Biochemist: The target is protein YciN from Gammaproteobacteria: MFMGQEDTRKEATAEEILTLANKMIKNDYEYMDGMKAESVTQNGEVLVFKGEFFLDDDGLPTPKTNAVFNMFKKVTTVLSKHYKLKE

The starting binder is this nanobody: QVQLVESGGGLVQPGGSLRLSCAASGFTFSDNFMTWVRQAPGKGPEWIATIASDNEAYYDDSTKGRFTISRDNAKNTLYLQMTSLKPEDTALYYCAKMDERSSLDSKKGKYYRGPGTQVTVSS

Structural biologist: All structures and binding outcomes here come from computational prediction, not measurement.

Biochemist: Numbering sequentially along each chain, the first candidate is E56F in the binder's CDR2, where the glutamate has no steady target contact. What happens?

Structural biologist: Computed binding goes up, and this becomes the best design so far, the base for further swaps. F56 rests against target K73 and T76, probably giving their nonpolar portions a broad surface to meet.

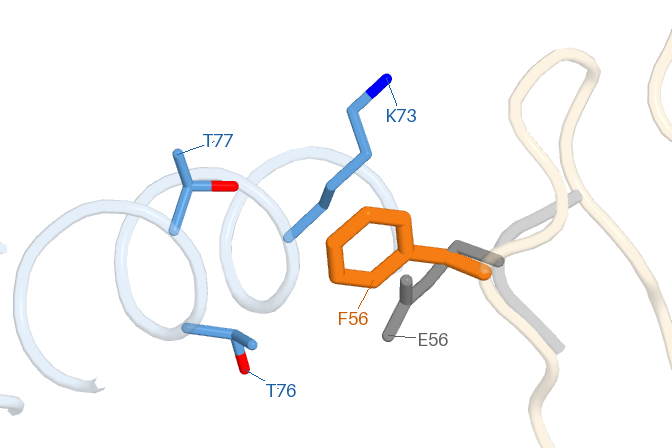
E56F is shown with target K73, T76 and T77, with the old side chain gray, the new one orange and target residues blue. Each close-up shows one of several predicted models, with close polar atoms joined by dashes; the description keeps to bonds found in a majority of the models.

Biochemist: In CDR3, M98 lies against target T62 and P63. What does M98E do?

Structural biologist: It underperforms badly in silico. E98 keeps target P63 and hydrogen-bonds to N66, but binder W47 loses target F53 and L60. The new bond probably cannot repay the cost of partly burying a charge.

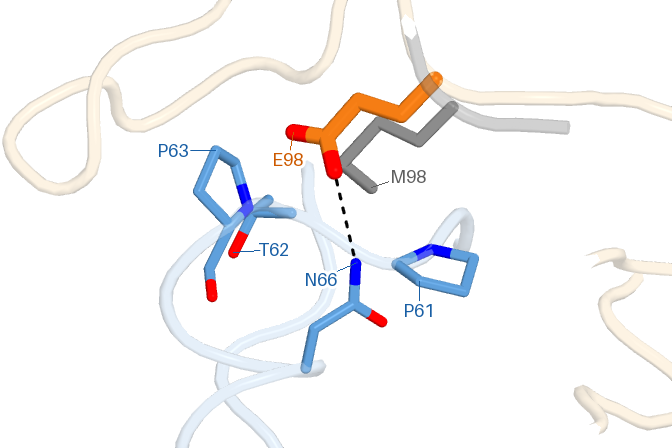
M98E is shown with target P61, T62, P63 and N66.

Biochemist: And F33H in CDR1, where phenylalanine touches target N66, F69 and N70?

Structural biologist: Computed binding goes down. Histidine keeps only target N66, suggesting that the smaller, more polar ring covers this helix less well.

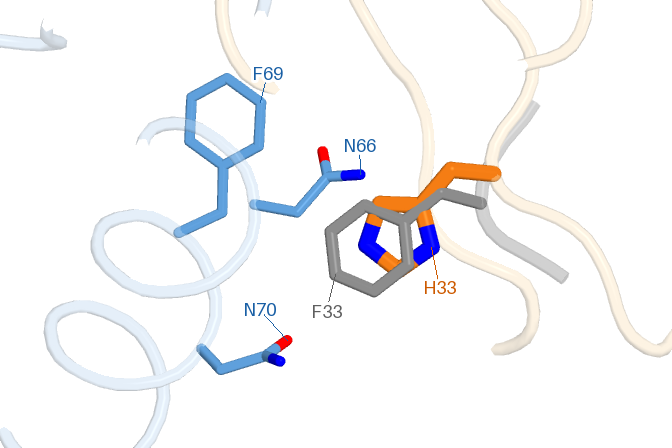
F33H appears beside target N66, F69 and N70.

Biochemist: K108 in CDR3 forms salt bridges with target D56 and D58. How does K108N fare?

Structural biologist: It underperforms in silico. Asparagine makes no steady contact, so the likely cost is the lost charge pairing with that acidic loop.

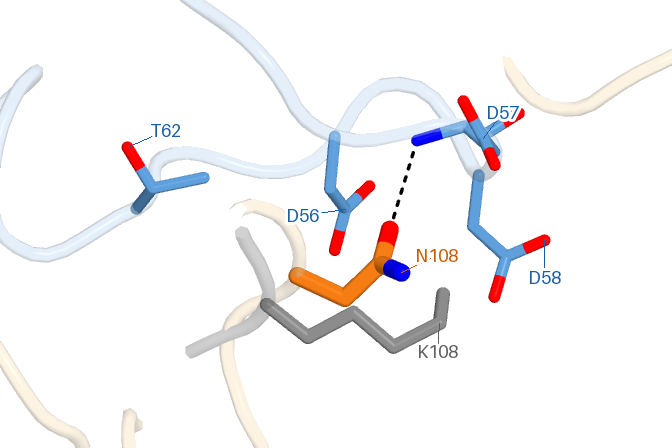
K108N is drawn with target D56, D57, D58 and T62.

Biochemist: Next come D54Y, N55G and F56E in CDR2. D54 forms a salt bridge with target K73, N55 has no steady partner, and F56 touches target K73 and T76.

Structural biologist: Computed binding falls sharply, and no reliable binding arrangement emerges. Giving up both the salt bridge and the aromatic contact may be responsible, but the swaps cannot be judged separately here.

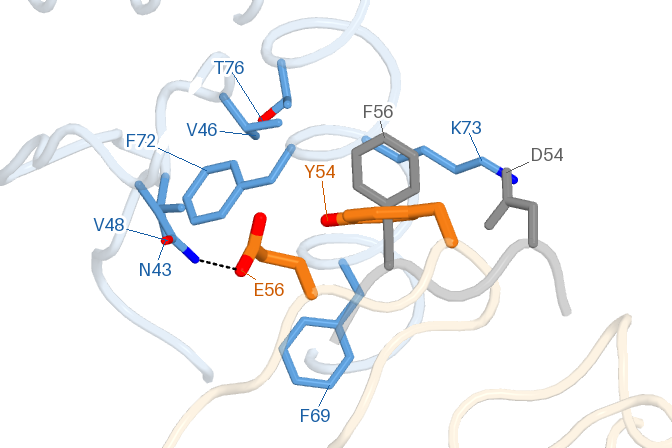
F56E and D54Y appear with target residues including V46, F69, K73 and T76.

Biochemist: What about F33E with the CDR3 swaps L104P and Y111W? F33 covers target N66, F69 and N70, L104 touches target P63, and Y111 lies against target P61, hydrogen-bonding to its backbone.

Structural biologist: This candidate underperforms in silico. E33 and P104 only graze the target, while W111 touches target P61 without the hydrogen bond. Any of these losses could contribute.

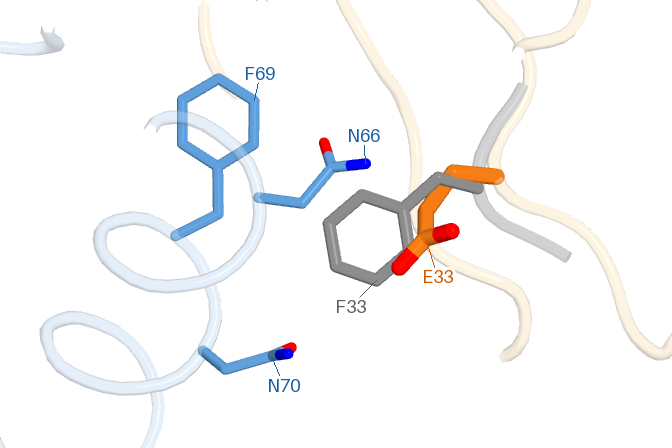
F33E is shown with target N66, F69 and N70.

Biochemist: G109 in CDR3 only brushes target D56, P61, T62 and P63. What comes of G109I?

Structural biologist: Computed binding drops. I109 meets target P63, and binder T35 and Y111 gain contacts, but binder F33 loses target N70, W47 loses target L60, and K108 loses its bridge to target D56. The added bulk may shift how the binder sits.

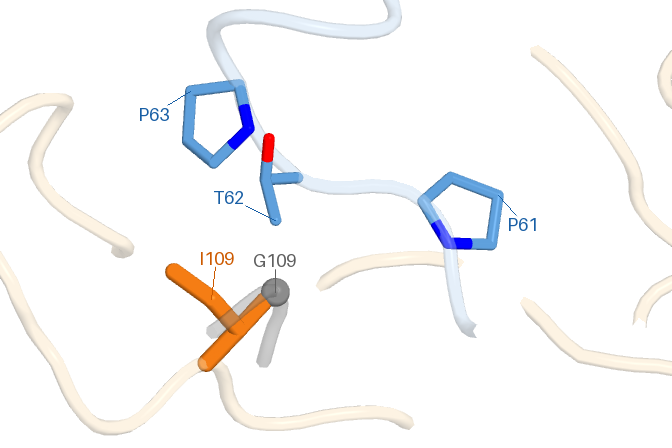
G109I appears beside target P61, T62 and P63.

Biochemist: And F56T, replacing the binder's ring against target K73 and T76?

Structural biologist: It underperforms the best design so far in silico. Threonine hardly reaches target K73 and seems too short to replace the ring, although binder L104 picks up target M32.

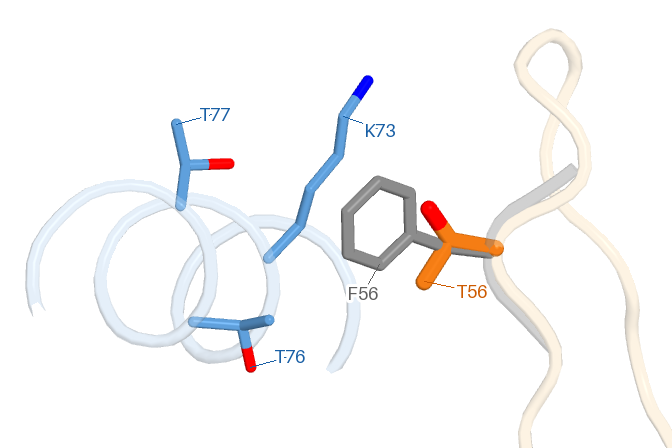
F56T is drawn with target K73, T76 and T77.

Biochemist: Another candidate combines T50L in CDR2 with M98L and K108T. The old residues meet target F69, the T62 and P63 pair, and the D56 and D58 pair, respectively.

Structural biologist: Computed binding goes down steeply, and the binder cannot be placed with confidence. Losing the lysine's salt bridges plausibly contributes, but the effect of either leucine is unknown.

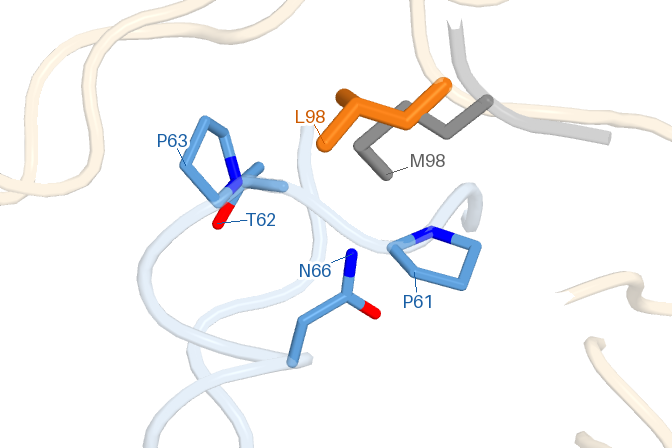
M98L is shown with target P61, T62, P63 and N66.

Biochemist: Y58 in CDR2 leans on target F69 and hydrogen-bonds to its backbone. What does Y58L give?

Structural biologist: Lower computed binding. Leucine touches target F53 and F69, but its side chain cannot make the hydrogen bond, and binder F33 loses target N70. Nonpolar contact alone appears insufficient here.

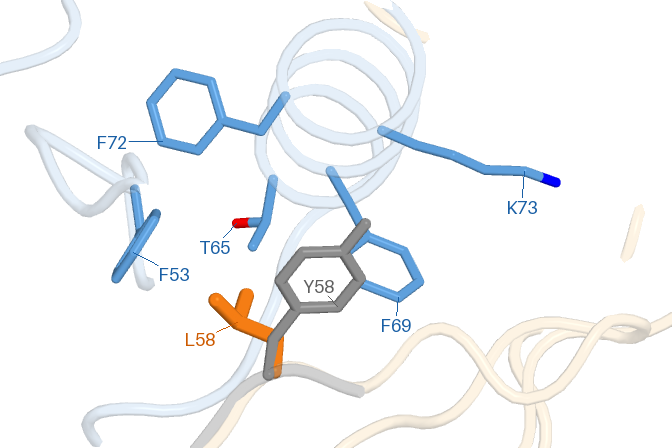
Y58L appears with target F53, T65, F69, F72 and K73.

Biochemist: Back at the binder's methionine against target T62 and P63, what about M98V?

Structural biologist: Computed binding is essentially unchanged, so methionine stays. Valine contacts target P61, T62 and P63, suggesting that a smaller nonpolar residue also fits. Gains elsewhere, including a hydrogen bond from binder E100 to target N66, may offset lost contacts with target L60 and D56.

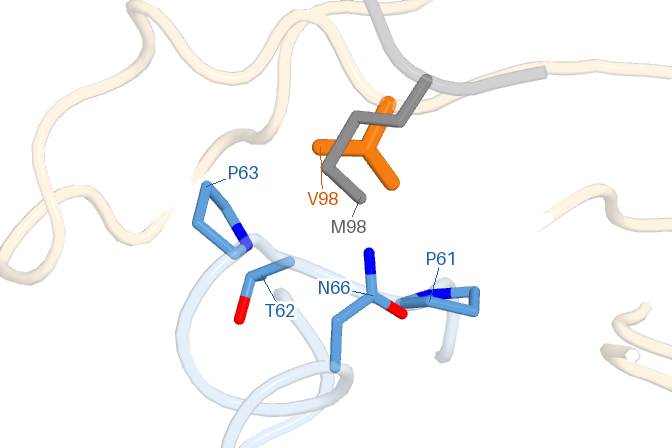
M98V is drawn with target P61, T62, P63 and N66.

Biochemist: And M98Q, starting from those same methionine contacts?

Structural biologist: That one underperforms in silico. Glutamine touches target P63 and hydrogen-bonds to N66 and the backbone of P61 and T62, but binder K108 loses its bridge to target D56. The site seems to prefer nonpolar side chains, tolerating an amide better than an acid.

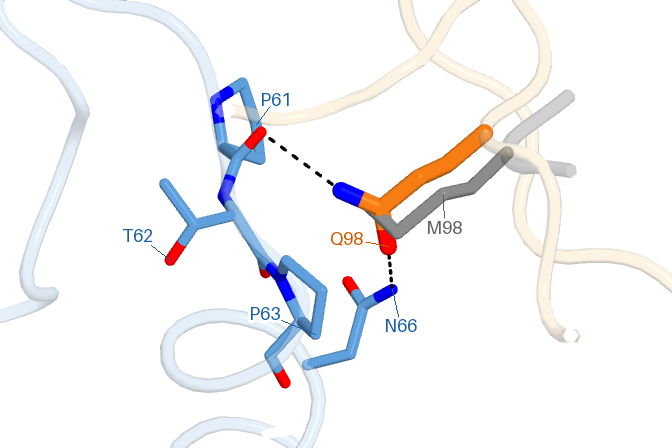
M98Q appears beside target P61, T62, P63 and N66.

Biochemist: What does F33E do alone, replacing the binder's ring on target N66, F69 and N70?

Structural biologist: Computed binding falls a long way. E33 keeps only target N66, with a hydrogen bond, and binder D54 fits less closely against target K73. A charge probably suits this partly nonpolar patch poorly. The contacts don't explain why the earlier combination containing F33E suffers less.

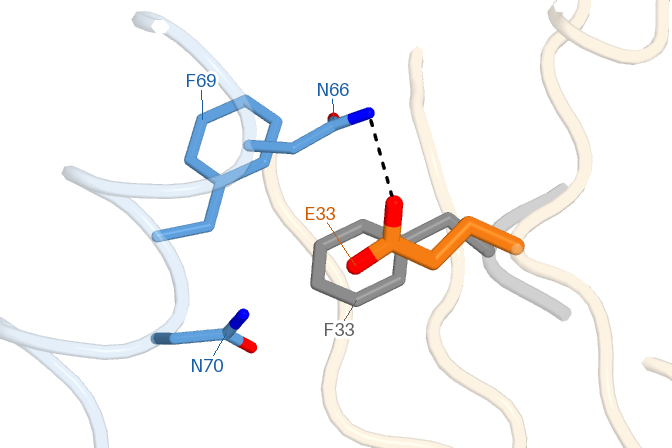
F33E is drawn with target N66, F69 and N70.

Biochemist: Now take F33Q, A52L and L104R. F33 has those same helix contacts, A52 in CDR2 has no steady partner, and L104 touches target P63.

Structural biologist: Together they outperform the best design so far in silico, and all three carry forward. Q33 touches target N66 and hydrogen-bonds to N70, L52 reaches target F69 and K73, and R104 meets target M32. Binder Y58 also gains target F72. Leucine may take over the lost ring's nonpolar role while glutamine serves the asparagines, but no single swap can be credited.

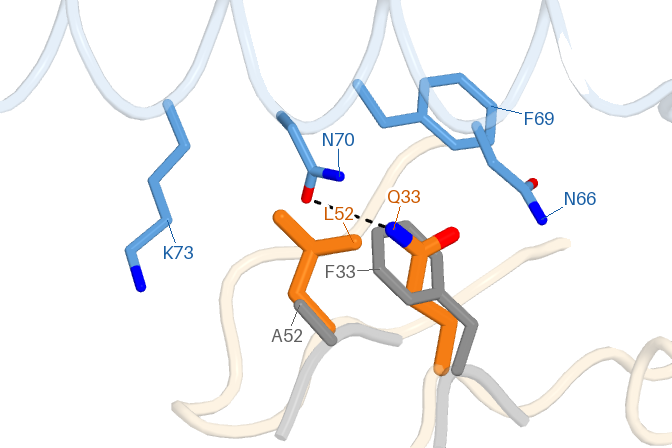
F33Q and A52L are shown with target N66, F69, N70 and K73.

Biochemist: How about T50E, L52Y and Y58W in CDR2? All three old residues touch target F69, with L52 also on target K73 and Y58 on target F72.

Structural biologist: The candidate underperforms by a wide margin in silico. Those contacts persist and Y52 adds hydrogen bonds to target N70, but binder Q33 loses its contacts with target N66 and N70, and W47 loses target F53. Crowding by larger rings, or a charge beside target F69, could be responsible.

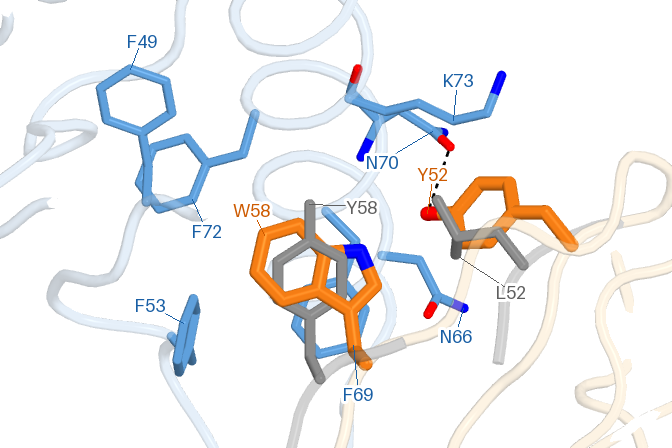
Y58W and L52Y appear with target residues including F53, F69, N70, F72 and K73.

Biochemist: And L52E alone, where the binder's leucine lies on target F69 and K73?

Structural biologist: Computed binding goes down sharply. E52 forms a salt bridge with target K73 but gives up F69, while binder Q33 loses its contacts with target N66 and N70. Nonpolar coverage apparently matters more here than another charge pair.

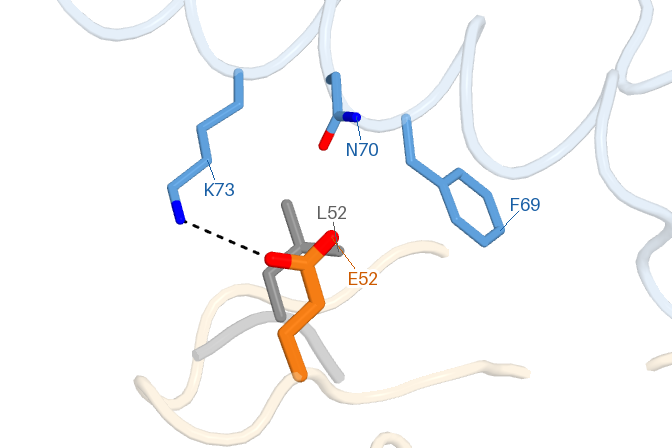
L52E is shown with target F69, N70 and K73.

Biochemist: N55 in CDR2 has no steady target contact. What does N55G do by itself?

Structural biologist: It outperforms in silico and is kept. Glycine has no steady partner either, and binder D54 loses some packing against target K73, so the contacts don't explain the gain. Glycine may let the loop turn more comfortably.

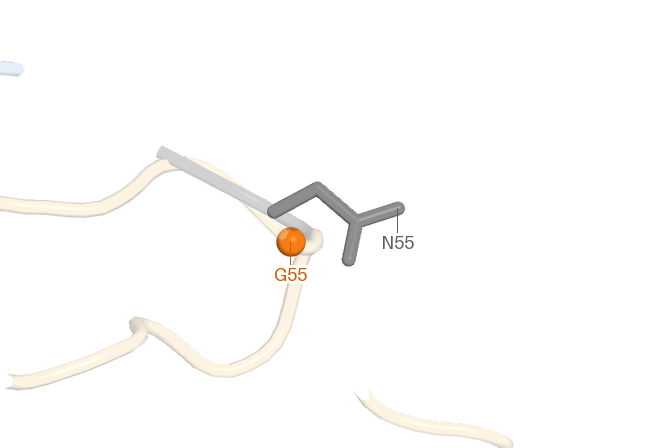
N55G is shown with no target residue close enough to draw.

Biochemist: What about T50V, R104K and S106R? T50 touches target F69, R104 meets target M32, and S106 in CDR3 skims target T62 and P63.

Structural biologist: Computed binding drops heavily. V50 keeps target F69, K104 has no steady partner, and R106 makes only glancing contact. Binder Q33 loses its hydrogen bond to target N70, and W47 loses target L60. These losses may add up, though no one swap can be blamed.

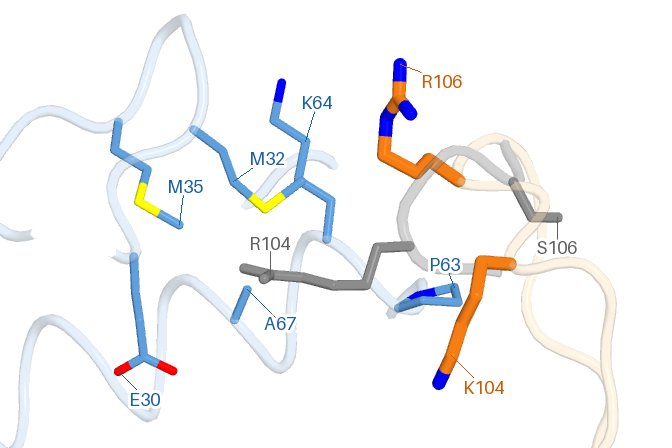
R104K and S106R appear with target residues including M32, P63 and K64.

Biochemist: Which design is best overall?

Structural biologist: The one carrying F33Q, A52L, N55G, E56F and L104R, which far outperforms the start in silico and has a confidently predicted interface: QVQLVESGGGLVQPGGSLRLSCAASGFTFSDNQMTWVRQAPGKGPEWIATILSDGFAYYDDSTKGRFTISRDNAKNTLYLQMTSLKPEDTALYYCAKMDERSSRDSKKGKYYRGPGTQVTVSS

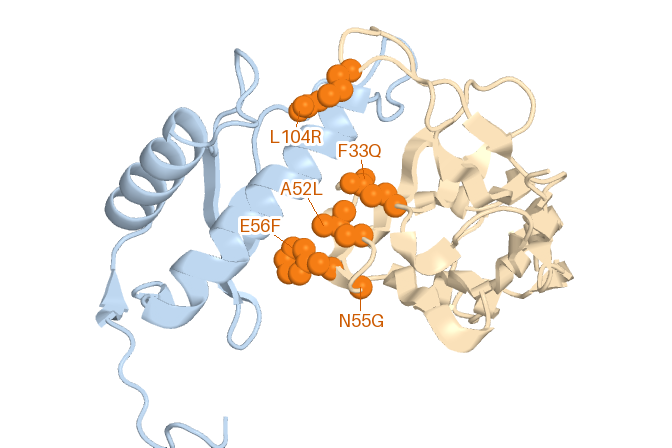
The whole final complex shows the target in pale blue and the binder in pale orange, with side chains that differ from the start as orange spheres.

Biochemist: So what does this target want from a binder?

Structural biologist: The predictions favor nonpolar and aromatic coverage of the target helix from F69 to T76, supplied by binder L52, F56 and Y58, with the tyrosine also hydrogen-bonding to the backbone. Framework V37, P45 and W47 gather around target L60, and binder position 98 suits methionine or valine against target T62 and P63.

Around that core, they favor matched charges: binder K108 with target D56 and D58, binder D54 with target K73, and binder D61 with target K50, though only K108 is tested alone. Binder Q33, on the target's asparagines, and R104, on target M32, are supported only together with L52. Glycine is favored over asparagine at binder position 55.

They argue against glutamate at binder positions 33, 52, 56 and 98, against bulk at 109, and against assuming that a new hydrogen bond or salt bridge will repay lost nonpolar contact.